# Swapping residues in a nanobody against CPF_2399

The target was the MPN domain of the UPF0758 protein CPF_2399 from Clostridium perfringens.

Target sequence: KISKPSDVAKLVLDELRMLRQEVLILINLDTKNKVISKKEIFKGGLNSSLVHPREIFREAVKDSAASIIICHNHPSGDPTPSRDDINITTRLKECGKMMGIELLDHLIIGDNRFISLKEKDIL

Starting nanobody, numbered sequentially along the chain: QLQLVESGGGLVQAGGSMRLSCAASRNVYFPAYGWHRQAPGKQRELVAKIFDDITLYADSVKGRFTISRDNTKNTVYLQMNSLKVEDTAVYYCAALDKSTDDVYWGQGTQVTVSS

A model of the two together, with the target as the first chain:
Amino acid sequence: KISKPSDVAKLVLDELRMLRQEVLILINLDTKNKVISKKEIFKGGLNSSLVHPREIFREAVKDSAASIIICHNHPSGDPTPSRDDINITTRLKECGKMMGIELLDHLIIGDNRFISLKEKDIL
Amino acid sequence: QLQLVESGGGLVQAGGSMRLSCAASRNVYFPAYGWHRQAPGKQRELVAKIFDDITLYADSVKGRFTISRDNTKNTVYLQMNSLKVEDTAVYYCAALDKSTDDVYWGQGTQVTVSS
């Protein structure tokens, strides 16, 4: 079902773009890119907390995900990736390789728009 | 610096058994380990993983391979039974360090299964 970043954005944009705090959503996918589950991994303050790869992959392993996508919002409305966003993406990619669960994309959700780190060649 | 060292590989006849070991150079806790393999001309594939108490296996090795660990030695094992020629590959271990969330990979050990 998921073939491009906008497919993922449709699942989360309306609920995430209006939030006043940073929320990270894990989307678990099967081998045919169908969504198995959508889980809120954490909810932080406006300045957000650091996300730990082991917690994300613990949930992905529990659901037997073949691949994952992560999504989070910027309460400011500006989806421009921060340095922390890029760093966590890199670490999640590395953990995904060792766990055999590919990180397909990381979406950052603003007001009426999103940025895909895959499309930006950051992934 | 932290290193993972695989051992136990070698030549074995089809139908035989072999046990691989992977030991860390420092006494640190790893919540997760993975065993991967790469045959010539193929992509590296995960064959077994352990995260906390959860063990999972690739379908191709399920029932034949067993992953286990000894936290007192910071060592993970892969017991391989009923080996087949298609199990021939370089086997790599990987571990996730709890304190840094860094992933470490071993250098690999060759397993060759002859008919």

All structures and binding effects described here were predicted by computer, and none was measured in a laboratory.

## CDR3 and the target's helices

The first variant swapped the nanobody's leucine 96 to valine in CDR3, where the leucine lay against target Arg54 and Cys95. Predicted binding was greatly reduced, so the starting sequence remained the working design. The complex could not be modelled reliably, but the shorter, beta-branched valine may have failed to reach across to those residues.

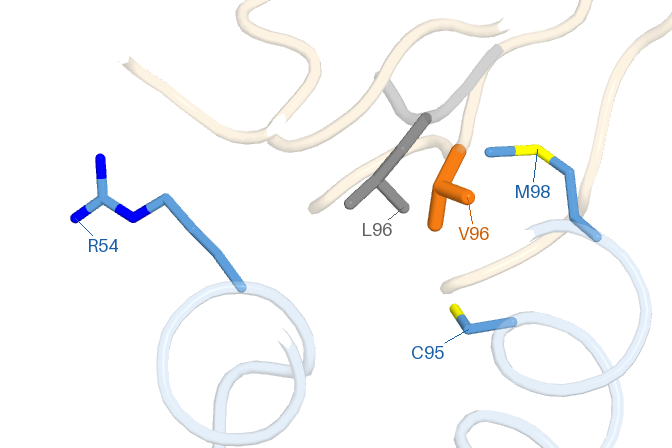
Leucine 96 to valine, with the old side chain in gray, the new one in orange, and target Arg54, Cys95 and Met98 in blue. Throughout, dashed lines are the polar contacts of just the one model drawn; some don't hold up in repeat predictions, and the text doesn't count them.

Next, tyrosine 33 to isoleucine in CDR1 was combined with aspartate 102 to glutamate and valine 103 to isoleucine in CDR3. Tyr33 grazed target Met98, Asp102 formed a salt bridge with target Arg91, and Val103 rested on target Glu94, Cys95 and Met98. The set was expected to hurt binding badly. No dependable pose emerged, and the two small extensions in CDR3 could not be separated from the loss of the aromatic ring.

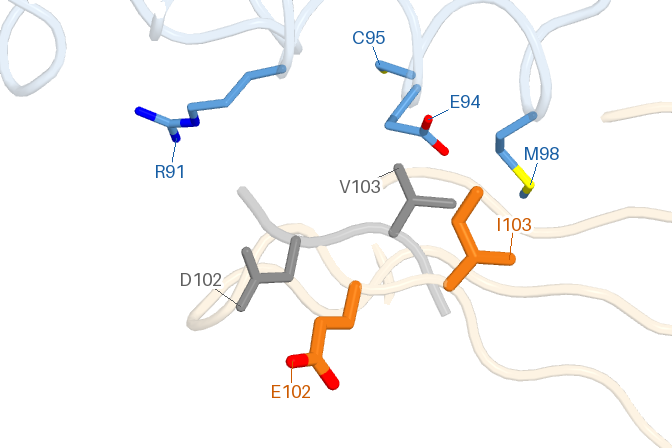
Valine 103 to isoleucine and aspartate 102 to glutamate, beside target Arg91, Glu94, Cys95 and Met98.

Alanine 95 to tyrosine changed a CDR3 residue that only brushed target Met98. This swap was predicted to be very harmful. The nanobody's placement became uncertain, possibly because a ring could not fit where a methyl group had been.

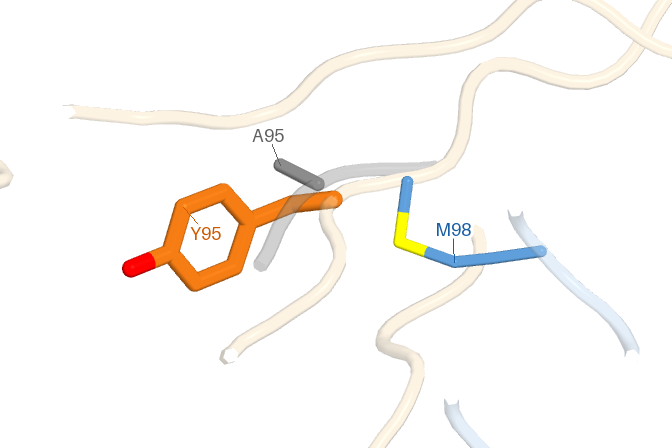
Alanine 95 to tyrosine, overlaid on the earlier pose near target Met98.

Aspartate 101 to tyrosine replaced a well-connected CDR3 residue. On the target, it hydrogen-bonded to His52, touched Pro53, formed a salt bridge with Arg54 and bonded through its own backbone to Arg91. Predicted binding was essentially unchanged, and the swap was not kept. Tyr101 retained only the Pro53 contact, and the nanobody's Leu96 and Lys98 also lost interactions with Arg54. The aspartate's polar network was apparently worth less than it looked.

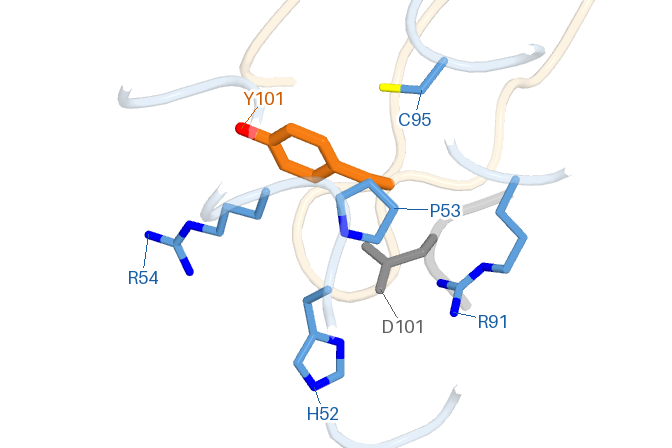
Aspartate 101 to tyrosine among target His52, Pro53, Arg54, Arg91 and Cys95.

## Across the CDR loops

One variant joined glycine 34 to asparagine in CDR1, leucine 56 to alanine in CDR2 and threonine 100 to asparagine in CDR3. Gly34 and Leu56 had glancing contacts with target Met98 and Val61, respectively, while the Thr100 backbone hydrogen-bonded to target Arg91. Together the swaps were predicted to diminish binding. Without a trustworthy pose, the cause stayed unclear.

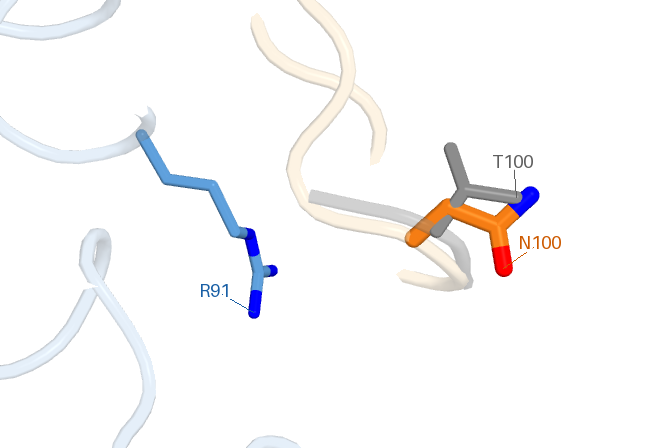
Threonine 100 to asparagine next to target Arg91.

Phenylalanine 51 to asparagine altered a CDR2 residue nestled among target Arg54, Phe57, Arg58, Val61 and Met99. Predicted binding was sharply reduced, and no convincing pose was found. A small polar amide probably could not replace a ring lying against hydrophobic side chains and the aliphatic stems of arginines.

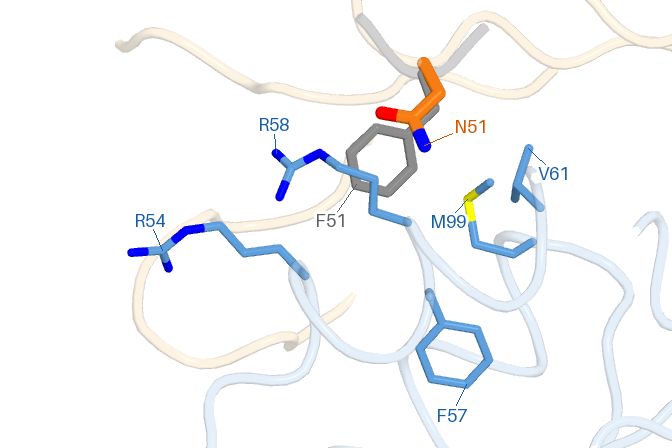
Phenylalanine 51 to asparagine, overlaid on the earlier pose with target Arg54, Phe57, Arg58, Val61 and Met99.

## Around target Arg54

Leucine 96 to serine returned to the CDR3 side chain that touched target Arg54 and Cys95. It was expected to hurt a great deal. As with valine, there was no reliable model of the complex, and both results suggested that this position needed nonpolar reach.

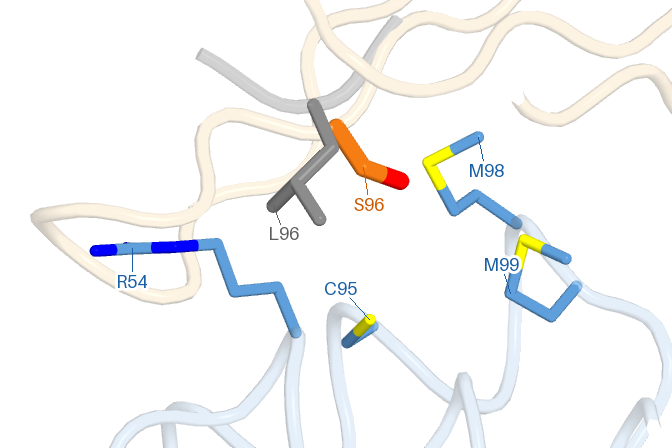
Leucine 96 to serine, overlaid on the earlier pose with target Arg54, Cys95, Met98 and Met99.

Lysine 98 to aspartate reversed a charge in CDR3. The lysine leaned on target Arg54 and hydrogen-bonded to it through the nanobody's backbone. The swap was predicted to boost binding strongly, and this variant became the working design. Asp98 kept the backbone bond and added a salt bridge to Arg54, while the nanobody's Asp101 gained a hydrogen bond to that arginine's backbone. Relief of repulsion between neighbouring positive charges was a likely contributor.

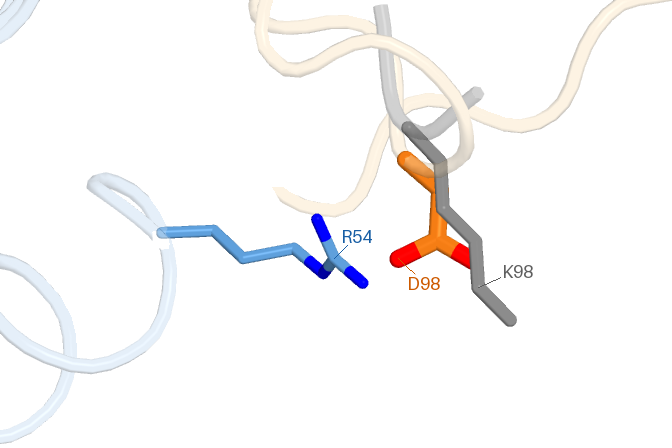
Lysine 98 to aspartate beside target Arg54.

Aspartate 98 to glutamate then lengthened the side chain that paired with target Arg54. Predicted binding was about unchanged, so aspartate stayed. Glu98 held the backbone hydrogen bond but made no salt bridge, which hinted that removing the lysine had mattered more than forming the ion pair.

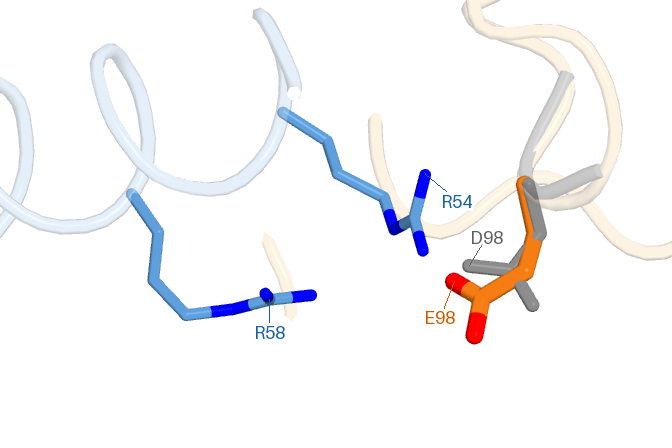
Aspartate 98 to glutamate near target Arg54 and Arg58.

## CDR2 and neighbouring CDR3 positions

Aspartate 52 to glutamate and threonine 55 to isoleucine, both in CDR2, came with leucine 96 to methionine. In the working design, Asp52 made a salt bridge with target Arg58, Thr55 had no lasting target contact, and Leu96 lay against target Arg54. The combination was predicted to be harmless but no real help, and was not adopted. Glu52 and Met96 preserved their predecessors' contacts, which suggested that similar chemistry could stand in at both sites.

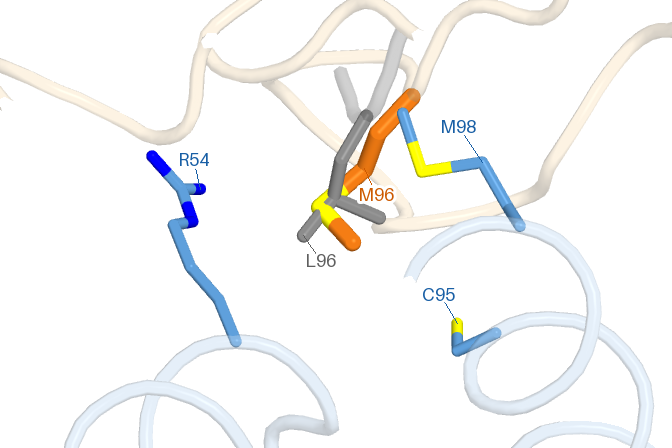
Leucine 96 to methionine with target Arg54, Cys95 and Met98.

Leucine 96 to methionine appeared again, now with leucine 56 to glycine and aspartate 98 to glycine. Leu96 touched target Arg54, Leu56 skimmed target Val61 and Ser64, and Asp98 held its salt bridge and backbone bond to Arg54. Predicted binding was improved, and all three swaps entered the working design.

Met96 reached target Cys95 and Met98 as well as Arg54. Gly98 kept the backbone bond, which needs no side chain, and Gly56 made no steady contact. Methionine's broader packing may have helped, perhaps with glycine letting the loop adjust, but no swap was isolated and the previous methionine variant had shown no gain.

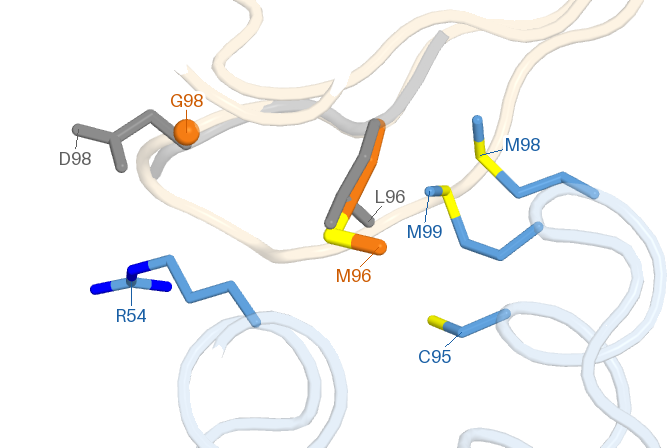
Leucine 96 to methionine and aspartate 98 to glycine, with target Arg54, Cys95, Met98 and Met99.

Phenylalanine 51 to aspartate put an acid in place of the ring that contacted target Arg54, Phe57, Arg58, Val61 and Met99. It was predicted to diminish binding severely. Asp51 formed salt bridges with both arginines, but the hydrophobic contacts vanished, and the nanobody's Gly98 and Asp101 lost their hold on Arg54. As with asparagine, the likely cost was lost nonpolar packing, which complementary charge did not repay.

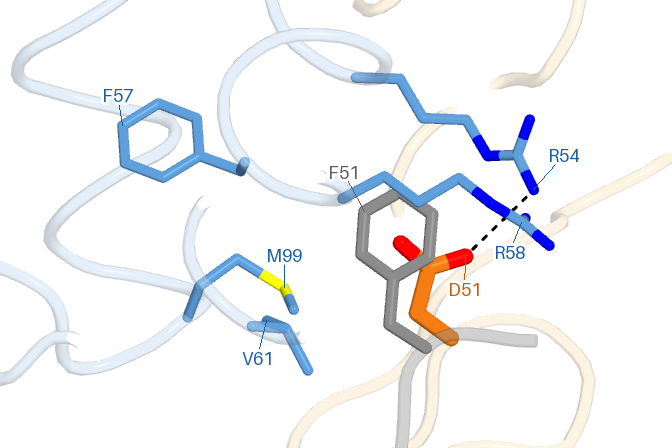
Phenylalanine 51 to aspartate among target Arg54, Phe57, Arg58, Val61 and Met99.

## Target Met98, Met99 and the nearby arginines

Glycine 34 to aspartate in CDR1 was tried with alanine 95 to glycine and serine 99 to aspartate in CDR3. Gly34 and Ala95 made only faint contact with target Met98, as did Ser99 with target Arg54. This variant was predicted to be highly harmful. It gave no reliable pose, though a charge beside the methionine or a loosened CDR3 base could have been responsible.

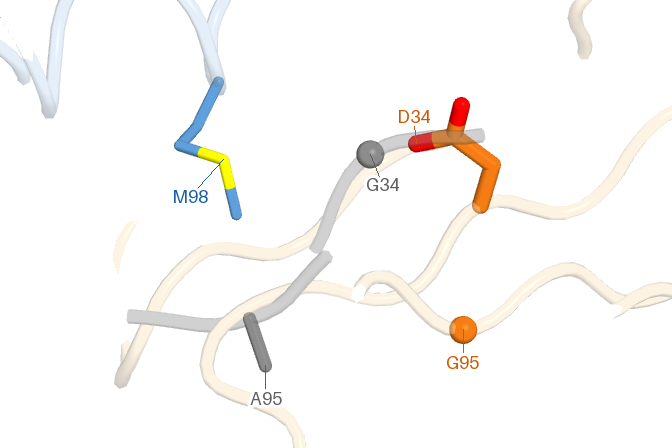
Glycine 34 to aspartate and alanine 95 to glycine near target Met98.

Another variant carried aspartate 52 to tyrosine and isoleucine 54 to aspartate in CDR2, plus aspartate 101 to leucine. Asp52 paired with target Arg58, Ile54 covered target Val61 and Lys62, and Asp101 sat against target Pro53 and Arg54, with a salt bridge to the latter. Predicted binding was much reduced. On the target, Tyr52 still touched Arg58, Asp54 reached only Val61, and Leu101 met Leu50, Pro53 and Arg54. Losing the salt bridges and placing a charge against valine were both plausible costs.

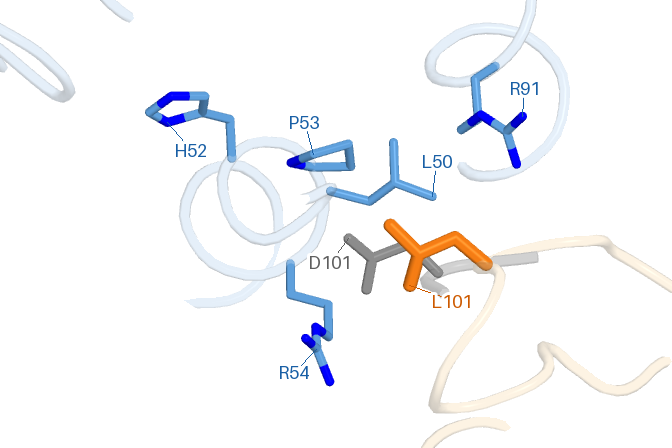
Aspartate 101 to leucine with target Leu50, His52, Pro53, Arg54 and Arg91.

Tyrosine 33 to asparagine and glycine 34 to phenylalanine in CDR1 accompanied isoleucine 50 to aspartate in CDR2. Tyr33 and Gly34 had grazed target Met98, and Ile50 had grazed target Met99. These swaps were expected to hurt substantially. Phe34 pressed on both methionines, but the nanobody's Ala32 and Lys49 lost their packing against Met99, and neither Asn33 nor Asp50 held a target contact. The ring may have crowded its neighbours, or the polar swaps may have disturbed the nanobody's fold.

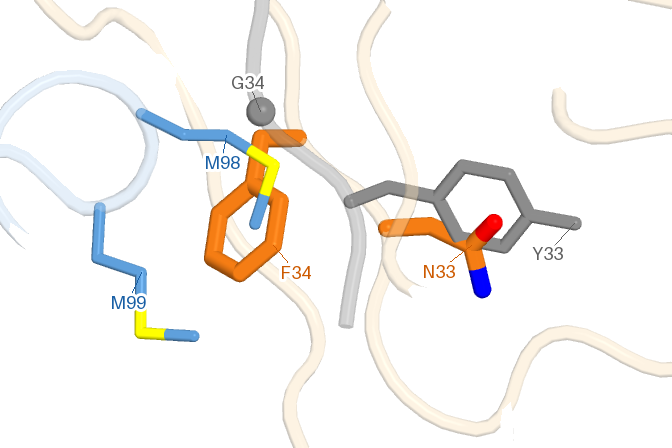
Glycine 34 to phenylalanine and tyrosine 33 to asparagine, beside target Met98 and Met99.

Isoleucine 50 to valine was then combined with threonine 100 to glutamine and aspartate 101 to serine. Ile50 brushed target Met99, the Thr100 backbone bonded to target Arg91, and Asp101 touched target Pro53 and paired with Arg54. Predicted binding was roughly unchanged, and the working design stood. Gln100 kept the backbone bond, while Ser101 touched Pro53 and hydrogen-bonded to the backbone of Arg54. The salt bridge from position 101 again seemed dispensable.

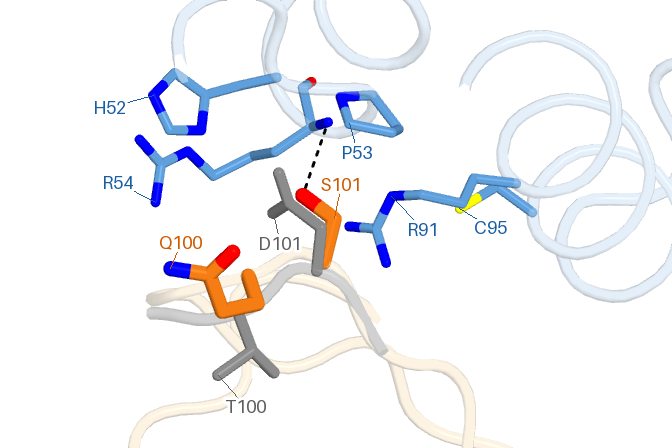
Aspartate 101 to serine and threonine 100 to glutamine, with target His52, Pro53, Arg54 and Arg91.

Lysine 49 to isoleucine in CDR2 came with alanine 94 to valine and methionine 96 to tryptophan in CDR3. Lys49 lay along target Met99 and hydrogen-bonded to its backbone, Ala94 touched target Met98, and Met96 spanned target Arg54, Cys95 and Met98. The set was predicted to diminish binding greatly.

Trp96 extended to target Pro53 and Met99 too, and Val94 and Ile49 stayed against their methionines. However, the lysine's hydrogen bond was gone, as were the nanobody's His36 packing with target Met98 and its Thr100 bond to target Arg91. The added bulk may have pushed the surrounding contacts apart.

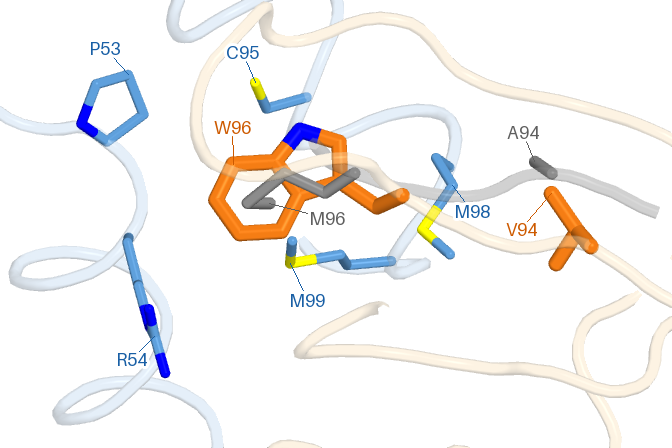
Methionine 96 to tryptophan and alanine 94 to valine, with target Pro53, Arg54, Cys95, Met98 and Met99.

Alanine 32 to leucine in CDR1 was tried alongside aspartate 52 to glutamine and aspartate 101 to leucine. Ala32 rested on target Met99, while Asp52 and Asp101 formed salt bridges with target Arg58 and Arg54, respectively. The variant was predicted to be very harmful. No pose could be trusted, leaving crowding at position 32 and the removal of both acids as possible explanations.

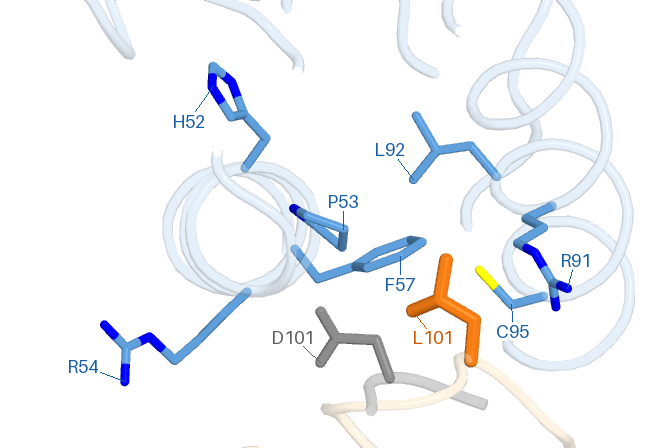
Aspartate 101 to leucine near target His52, Pro53, Arg54, Phe57 and Arg91.

## The whole interface

The best design overall carried leucine 56 to glycine, leucine 96 to methionine and lysine 98 to glycine, the last by way of aspartate. Its predicted binding was greatly improved over the start, and its interface was modelled with confidence.

Final sequence: QLQLVESGGGLVQAGGSMRLSCAASRNVYFPAYGWHRQAPGKQRELVAKIFDDITGYADSVKGRFTISRDNTKNTVYLQMNSLKVEDTAVYYCAAMDGSTDDVYWGQGTQVTVSS

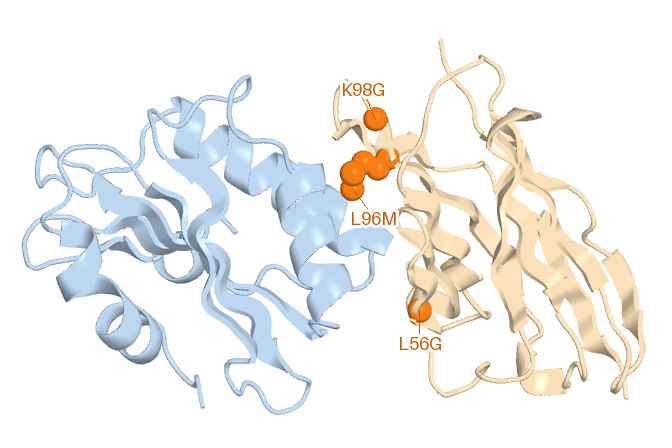
The final complex, with the target in pale blue, the nanobody in pale orange and the side chains that differ from the start as orange spheres.

The predictions favored a binder with a nonpolar centre. That meant Phe51 against target Phe57, Val61, Met99 and the adjacent arginines, and methionine or leucine at position 96 reaching toward target Arg54 and Cys95. The nanobody's Ala32, Ala94, Val103 and Trp105 surrounded target Met98 and Met99, whose backbones were hydrogen-bonded by its His36 and Lys49.

Near the target's arginines, the predictions favored glycine or an acid over lysine at binder position 98, with backbone hydrogen bonds from positions 98 and 100. Either acid at position 52 could pair with target Arg58, while position 101 tolerated tyrosine or serine.

The clearest things to avoid were small polar residues at binder position 51, even a complementary acid, short side chains at 96 and a ring at 95. Every variant that enlarged position 32, 34 or 94 was also predicted to diminish binding, although always alongside other swaps, so small residues were the safer choice next to the target's methionines.